Biochemist: This site mixes greasy side chains with small hydroxyl groups and scattered charges, so a binder has to cover nonpolar surface without stranding the polar groups. The target is a DUF1844 domain-containing protein from unclassified Candidatus Omnitrophota, possibly just one domain of it.

Its sequence is MEEEKKDFVPPKPDFSFFVTTLSLQASIALGQIANPATNKTEEDIVQAKFLIDTLGMLAEKTKGNLNIDESKLLENLLFDLRSVYLSKSKLPLDKKEKND

Our 93-residue minibinder starts as SEERKELFKRLAERLVAFLFSRVRRQLEKGGGGEEEAIKLFKSYAKVLFRFVRKLGNNDPEIIEYFKKEVKEKAPDFGFKDFDVDEFFKKLEQ

Backbone model:
């Protein structure tokens, strides 16, 4: 007996949504947004850098091939993420101990 | 521009669909029932609401569109006694 939903149509691939989901994951890894699965703020700076570098690679690979809205979205996402990453990566180990 | 607003509305729609896909998965696991599904909904909706506000640069049209999409889908998951408007009002405090 097959009672699975047959009405579901997966959304078409969307570049803007794809980079948005990567940005969300990076924001979670940076501790800017709580992890919804745990409801806790986490920091995984190595993962954050990987996701940010991935977005940067996508920007280079798509250069000249994005419409104005896609280009501005990706540029703004990268700028914001890199700013937060730099702020957190400049903190010395001594400062982490102070804050604890 | 209207094209940018439509982009962000489309992104908000997709994020709401993601939210409720997580809720549906929780309900399909069984066990916890509606209470656990509402708890998971609150956690994901809070995260996505903050993200959508940031994404749209606090544009109230984008924010209200996200809230509308959540409110339209919530009854499909048995959240009839849950006040979606009050939930978002508390998040904005």
């Amino acid at each position: 007996m097959e009672e699975e939903k047959k009405d579901f149509v997966p959304p078409k691939p969307d570049f803007s949504f794809f980079v948005t989901t990567l940005s969300l994951q990076a924001s979670i890894a940076l501790g800017q947004i709580a992890n919804p699965a745990t409801n806790k703020t986490e920091e995984d700076i190595v993962q954050a850098k990987f996701l940010i570098d991935t977005l940067g690679m996508l920007a280079e690979k798509t250069k000249g091939n994005l419409n104005i809205d896609e280009s501005k979205l990706l540029e703004n996402l990268l700028f914001d993420l890199r700013s937060v990453y730099l702020s957190k990566s400049k903190l010395p180990l001594d400062k982490k101990e102070k804050n604890d | 521009s209207e094209e940018r607003k439509e982009l962000f509305k489309r992104l908000a729609e997709r994020l709401v669909a993601f939210l409720f896909s997580r809720v549906r998965r929780q309900l399909e696991k069984g066990g916890g029932g509606e209470e656990e599904a509402i708890k998971l909904f609150k956690s994901y909706a809070k995260v996505l609401f903050r993200f959508v506000r940031k994404l749209g640069n606090n544009d109230p049209e984008i924010i209200e569109y996200f809230k509308k999409e959540v409110k339209e889908k919530a009854p499909d998951f048995g959240f009839k006694d849950f006040d979606v408007d009050e939930f978002f009002k508390k998040l904005e405090q």

Structural biologist: The binder's first two helices meet two target helices and nearby loops. All structures and binding effects here are computed, plausible guesses rather than measurements.

Biochemist: Take R14→K, Y44→W and V47→A in the binder. R14 pairs with target D14 and lies against F17, Y44 touches the target's loop residue P36, and V47 meets target I33, A34 and P36.

Structural biologist: This is predicted to improve binding greatly, making it the current lead. K14 keeps the arginine's contacts, while W44, A47 and now binder S43 gather around target P36, although binder R10 loses its salt bridge. A broad ring beside a small alanine may seat the proline better, but no mutation is tested alone.

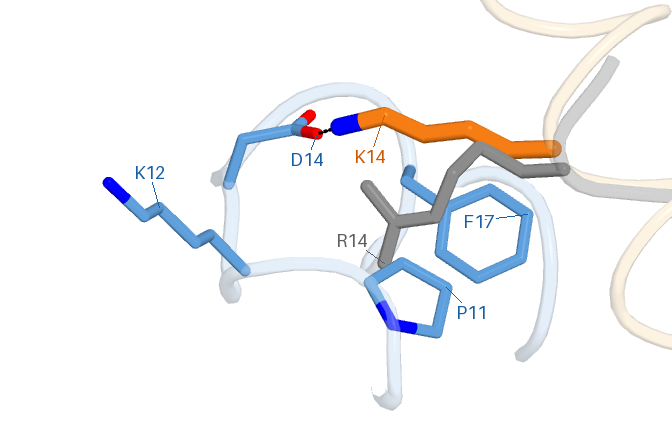
R14→K near target D14 and F17, with the old side chain gray, the new one orange and target residues blue. The close-ups each come from a single predicted structure, whose polar contacts are dashed; only those that persist from model to model count as bonds in the text.

Biochemist: What about L11→I, L15→F and E28→R? On the first helix, L11 touches target S16, F17 and L73, L15 touches target F17, and E28 has no regular partner.

Structural biologist: Binding is predicted to improve, and all three mutations enter the current lead. I11 moves to target T20, R28 reaches target E4, and F15 spreads across target F17, T20, T21 and L24. The ring's wider coverage of that helix face is a plausible contributor.

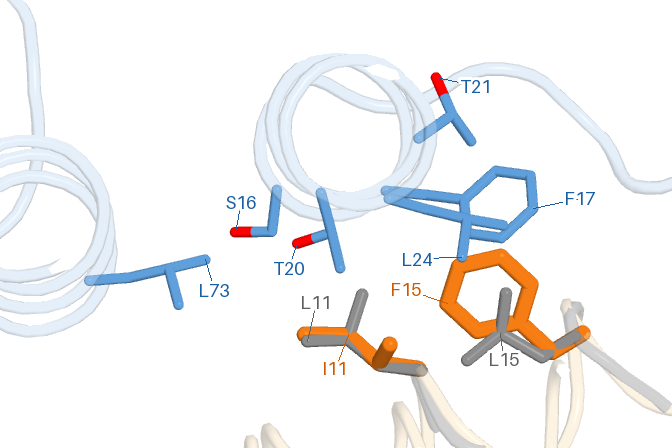
L11→I and L15→F with target F17, T20, T21 and L24.

Biochemist: And F8→Y, R28→Q and K54→I? F8 grazes target L73, R28 rests on target E4, and K54 forms a salt bridge with target D80.

Structural biologist: Predicted binding is essentially unchanged, so the current lead stays. Y8 remains marginal, Q28 lets go, and I54 trades the salt bridge for target I33, which binder R50 also reaches. The lost contacts may be dispensable, or offset by the gains.

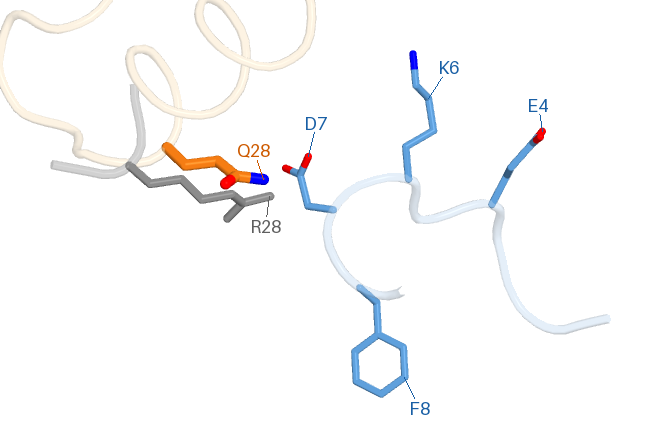
R28→Q near target E4, K6, D7 and F8.

Biochemist: Suppose we make F15→W, S43→W and K54→Y. F15 covers the helix face around target T20, S43 hydrogen-bonds to the backbone of target P36, and K54 pairs with target D80.

Structural biologist: That is predicted to impair binding severely. No reliable arrangement of the complex emerges, so there are no new contacts to read. Three bulky rings may crowd the interface, particularly where a small serine sits against the loop.

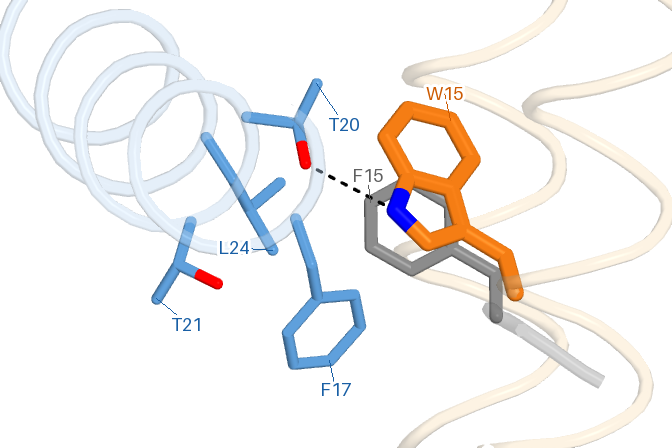
F15→W with target F17, T20, T21 and L24.

Biochemist: How do F15→I, R28→Y and F51→K fare? F15 and R28 sit as before, and F51, on the second helix, lies over target T20, S23, L24 and S27.

Structural biologist: They are predicted to impair binding greatly. The binder shifts, I15 only skims target T20 and L24, and Y28 finds no partner. K51 hydrogen-bonds to target S27 and Q32 and pairs with D80, but those polar links apparently cannot replace two rings covering nonpolar surface.

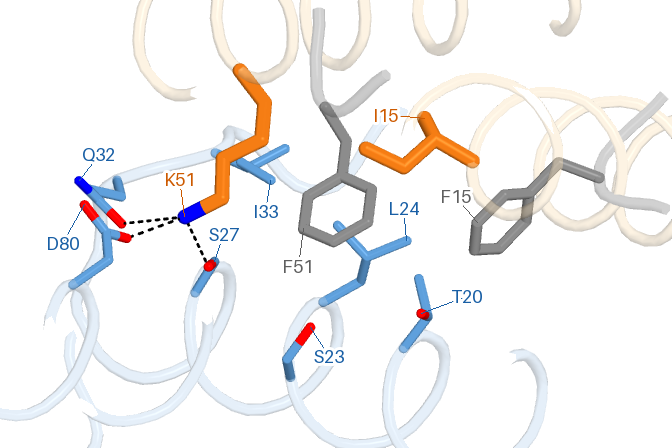
F51→K and F15→I near target T20, L24, S27, Q32 and D80.

Biochemist: Consider E6→R, R24→S and L48→I. E6 has no lasting target contact, R24 brushes target K6, D7 and F8, and L48 just reaches target L24.

Structural biologist: The mutant is predicted to impair binding and is dropped. R6 stays free, S24 grazes target F8, I48 still grazes target L24, and binder A17 gains target P11. Such small contact changes don't explain the loss.

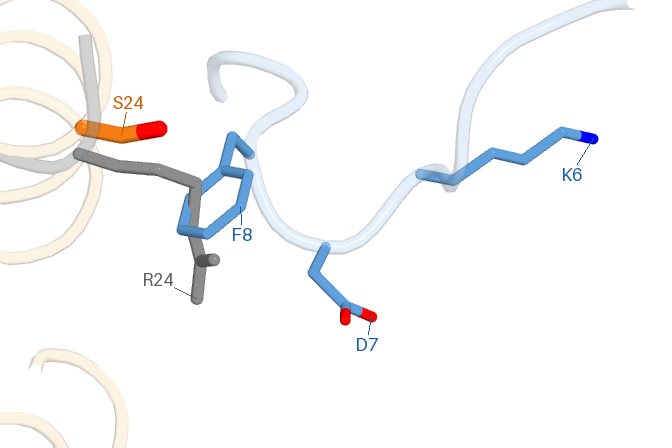
R24→S beside target K6, D7 and F8.

Biochemist: What of E3→S, F51→Y and D76→E? E3 sits near the like charge of target D69, F51 lies over target T20, S23, L24 and S27, and D76 is off the interface on the third helix.

Structural biologist: These are predicted to improve binding, and the mutant becomes the current lead. S3 hydrogen-bonds to target D69. Y51 preserves the ring packing and hydrogen-bonds to target S23 and the T20 backbone, while binder L55 settles onto that threonine. E76 touches nothing on the target. Relieved repulsion and a well-partnered hydroxyl could both contribute.

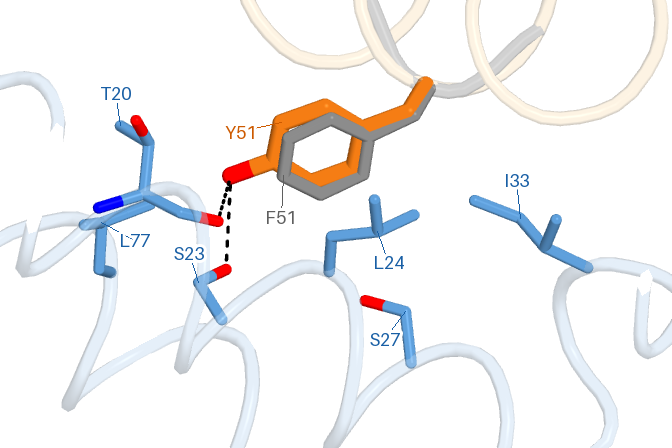
F51→Y with target T20, S23, L24 and I33.

Biochemist: Then L7→V, R10→Q and L55→E? L7 lies against target D69 and L73, R10 is again paired with target D14, and L55 rests on target T20.

Structural biologist: Here the mutations are predicted to impair binding sharply. The shorter V7 retains only target L73, Q10 loses the salt bridge, and E55 sits near target D80. Lost packing and repulsion between the two carboxylates are likely costs.

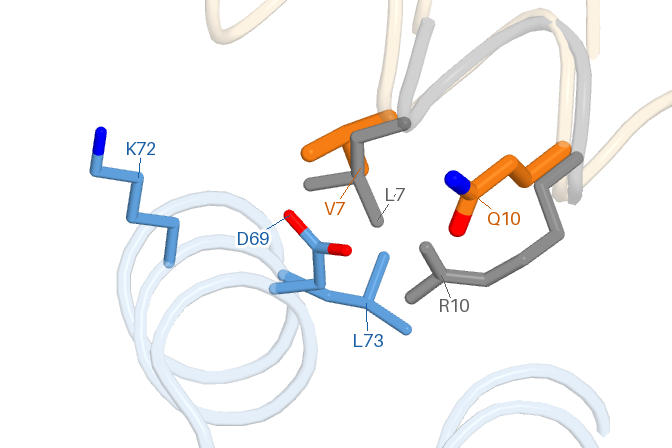
L7→V and R10→Q, with the old binder laid onto the new pose and target D69, K72 and L73 drawn.

Biochemist: F18, F20 and S21 on the binder's first helix have no persistent target contacts. What happens with F18→L, F20→M and S21→Y?

Structural biologist: Binding is predicted to stay about level, and nothing carries forward. L18 reaches target P11, Y21 reaches target P10, and M20 remains unengaged. Binder K14 and A17 also meet that stretch near the target's N-terminus, so extra contacts there seem to add little.

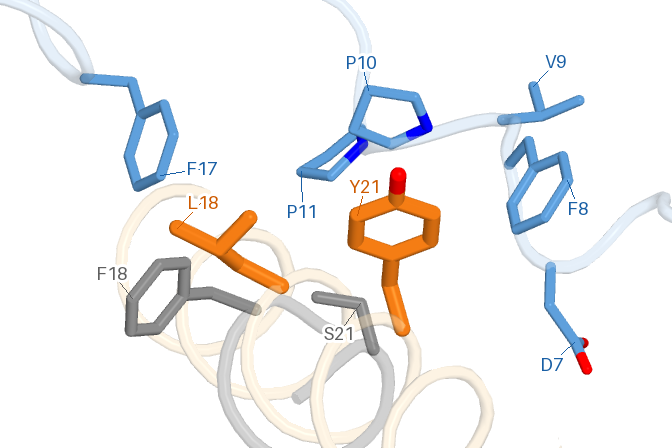
S21→Y and F18→L near target P10, P11 and F17.

Biochemist: How about L7→I, L48→V and Y51→N? L7 touches target D69 and L73, L48 skims target L24, and Y51 packs and hydrogen-bonds around target T20 and S23.

Structural biologist: The trio is predicted to impair binding heavily, and the binder cannot be placed with confidence. Asparagine can hydrogen-bond but lacks tyrosine's reach and flat surface. That is a likely cost, though the two beta-branched replacements may share the blame.

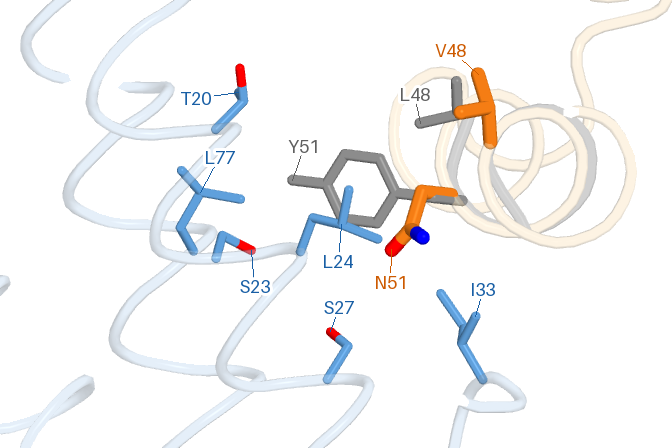
Y51→N and L48→V laid onto the earlier design's pose, with target T20, S23, L24 and I33.

Biochemist: And F8→L, R10→E and Y65→A? F8 is barely in reach of target L73, R10 pairs with target D14, and Y65 lies away from the target.

Structural biologist: No real change in binding is predicted, so the current lead holds. L8 still grazes target L73, E10 and A65 have no target partner, and binder L7 adds target S16. Even charge reversal at position 10 is tolerated, suggesting that its salt bridge matters little, here or in the R10→Q mutant.

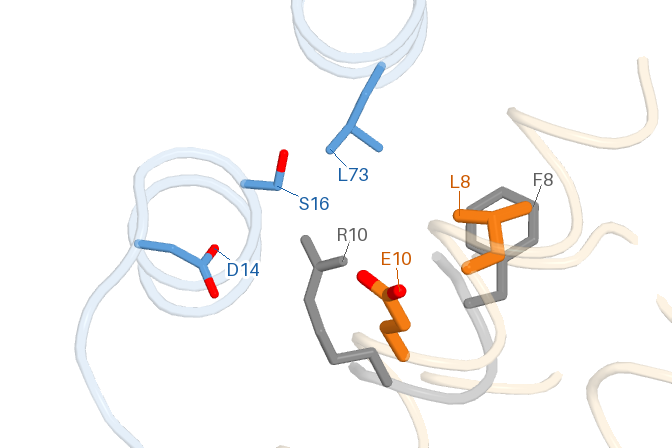
F8→L and R10→E with target D14, S16 and L73.

Biochemist: Take R4→P, L7→F and L55→Q. R4 lightly touches target D69, K72 and N76, L7 meets target D69 and L73, and L55 meets target T20.

Structural biologist: They are predicted to impair binding drastically, leaving no trustworthy model of the complex. Proline could disturb the first helix, phenylalanine could be too large, and glutamine puts a polar group at a packing position. These possibilities cannot be separated.

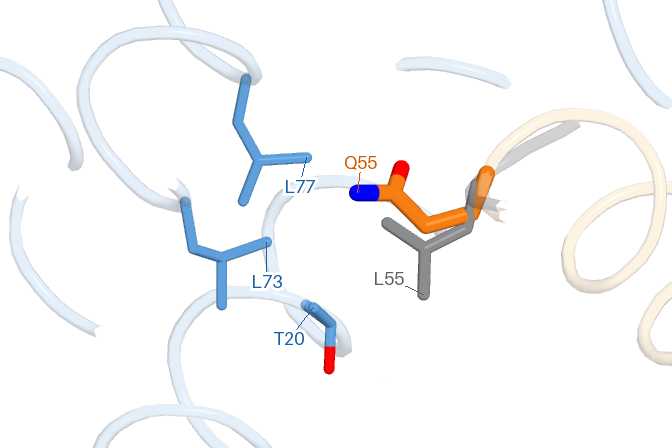
L55→Q laid onto the earlier design's pose, with target T20, L73 and L77.

Biochemist: What do F8→L, F15→M and W44→R do? F8 grazes target L73, F15 spans target F17, T20, T21 and L24, and W44 lies against target P36.

Structural biologist: This combination is predicted to impair binding greatly. L8 loses touch, M15 merely brushes target F17 and T20, R44 stays on target P36, and binder L55 leaves target T20. Since F8→L is tolerated in another mutant, suspicion falls on exchanging two rings for flexible chains.

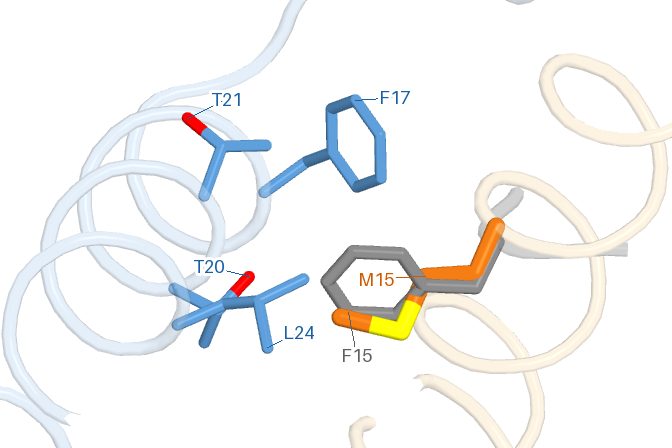
F15→M with target F17, T20, T21 and L24.

Biochemist: Now F8→N, K14→S and A47→G. F8 has its light contact with target L73, K14 lies along target D14 and F17, and A47 touches target P36.

Structural biologist: Shrinking these three is predicted to impair binding severely, and the docking becomes uncertain. Serine probably cannot match lysine's reach across target F17, while glycine removes a packing methyl and may loosen the second helix.

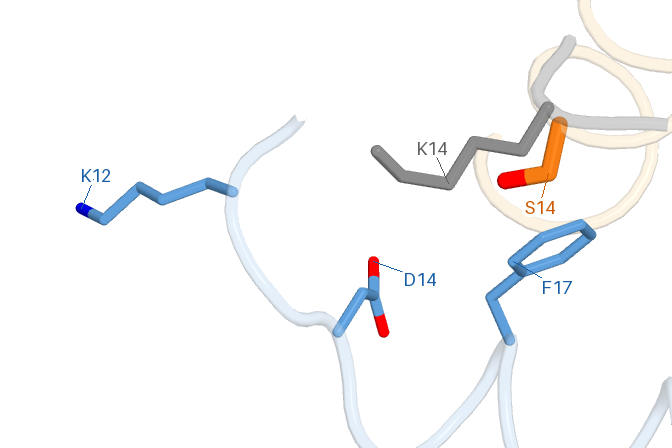
K14→S laid onto the earlier design's pose, with target K12, D14 and F17.

Biochemist: What about K5→R, E69→K and K90→A, on the binder's first, third and fourth helices? None is in regular contact with the target.

Structural biologist: Predicted binding hardly moves, and the current lead is kept. The replacements make no lasting target contacts either, which presumably explains the tolerance.

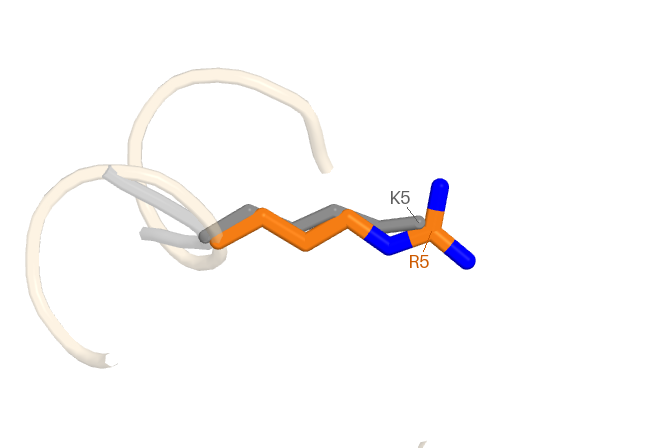
K5→R, with no target residue close enough to be drawn.

Biochemist: And R4→H, F8→L and L55→A? R4 skims target D69, K72 and N76, F8 skims target L73, and L55 rests on target T20.

Structural biologist: The mutant is predicted to impair binding substantially. H4 only grazes target N76, and L8 and A55 lose contact. Alanine is probably too short to replace leucine's packing, though the change at position 4 may also count.

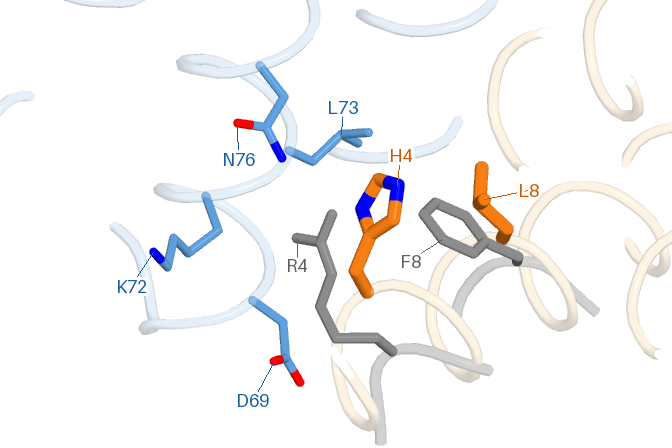
R4→H and F8→L near target D69, K72, L73 and N76.

Biochemist: Consider K14→R, A47→L and L55→K. K14 lies along target D14 and F17, A47 touches target P36, and L55 touches target T20.

Structural biologist: Together they are predicted to impair binding greatly. R14 forms a salt bridge with target D14 and a hydrogen bond to the K12 backbone, L47 reaches target L24, I28, I33 and P36, and K55 pairs with target D80. Yet target T20 loses its packing with binder I11 and L55 and its backbone bond to binder Y51. The larger L47 may wedge the surfaces apart, or lysine may substitute poorly at 55.

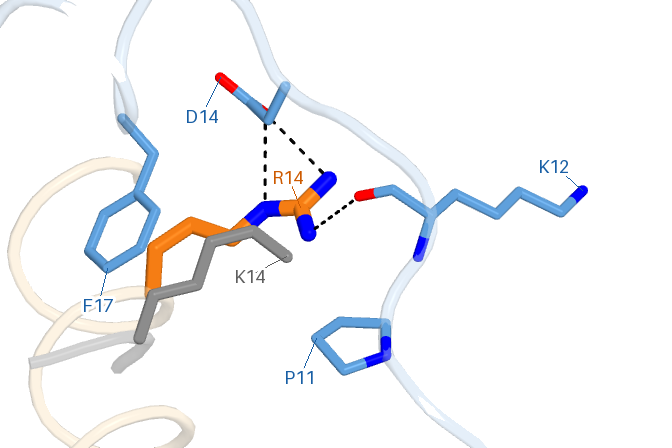
K14→R near target P11, K12, D14 and F17.

Biochemist: Which design is best overall?

Structural biologist: The current lead, carrying E3→S, L11→I, R14→K, L15→F, E28→R, Y44→W, V47→A, F51→Y and D76→E. It is predicted to bind far better than the start, with a confidently modelled interface.

Its sequence is SESRKELFKRIAEKFVAFLFSRVRRQLRKGGGGEEEAIKLFKSWAKALFRYVRKLGNNDPEIIEYFKKEVKEKAPEFGFKDFDVDEFFKKLEQ

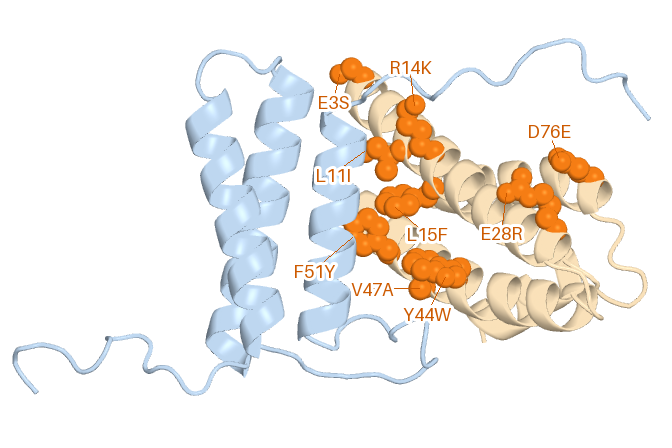
The final complex, with the target pale blue, the binder pale orange and side chains that differ from the start shown as orange spheres.

Biochemist: So what does this target want from a binder?

Structural biologist: The predictions favor close packing on the target helix from F17 to L24, especially around T20. The binder supplies it with I11, the long chain of K14, the ring of F15, L55, and Y51, whose ring comes with a hydrogen-bonding hydroxyl. At target P36, they favor small residues at binder positions 43 and 47 beside a broad ring at 44. Near target D69 and L73, they favor a neutral hydrogen-bonding residue at binder position 3 and leucine at 7.

They argue against losing the rings at 15 and 51, crowding the proline loop, or putting short or polar residues at 55. Salt bridges to target D80 do not appear to make up for lost packing. Because the mutations come in groups, these preferences remain inferences.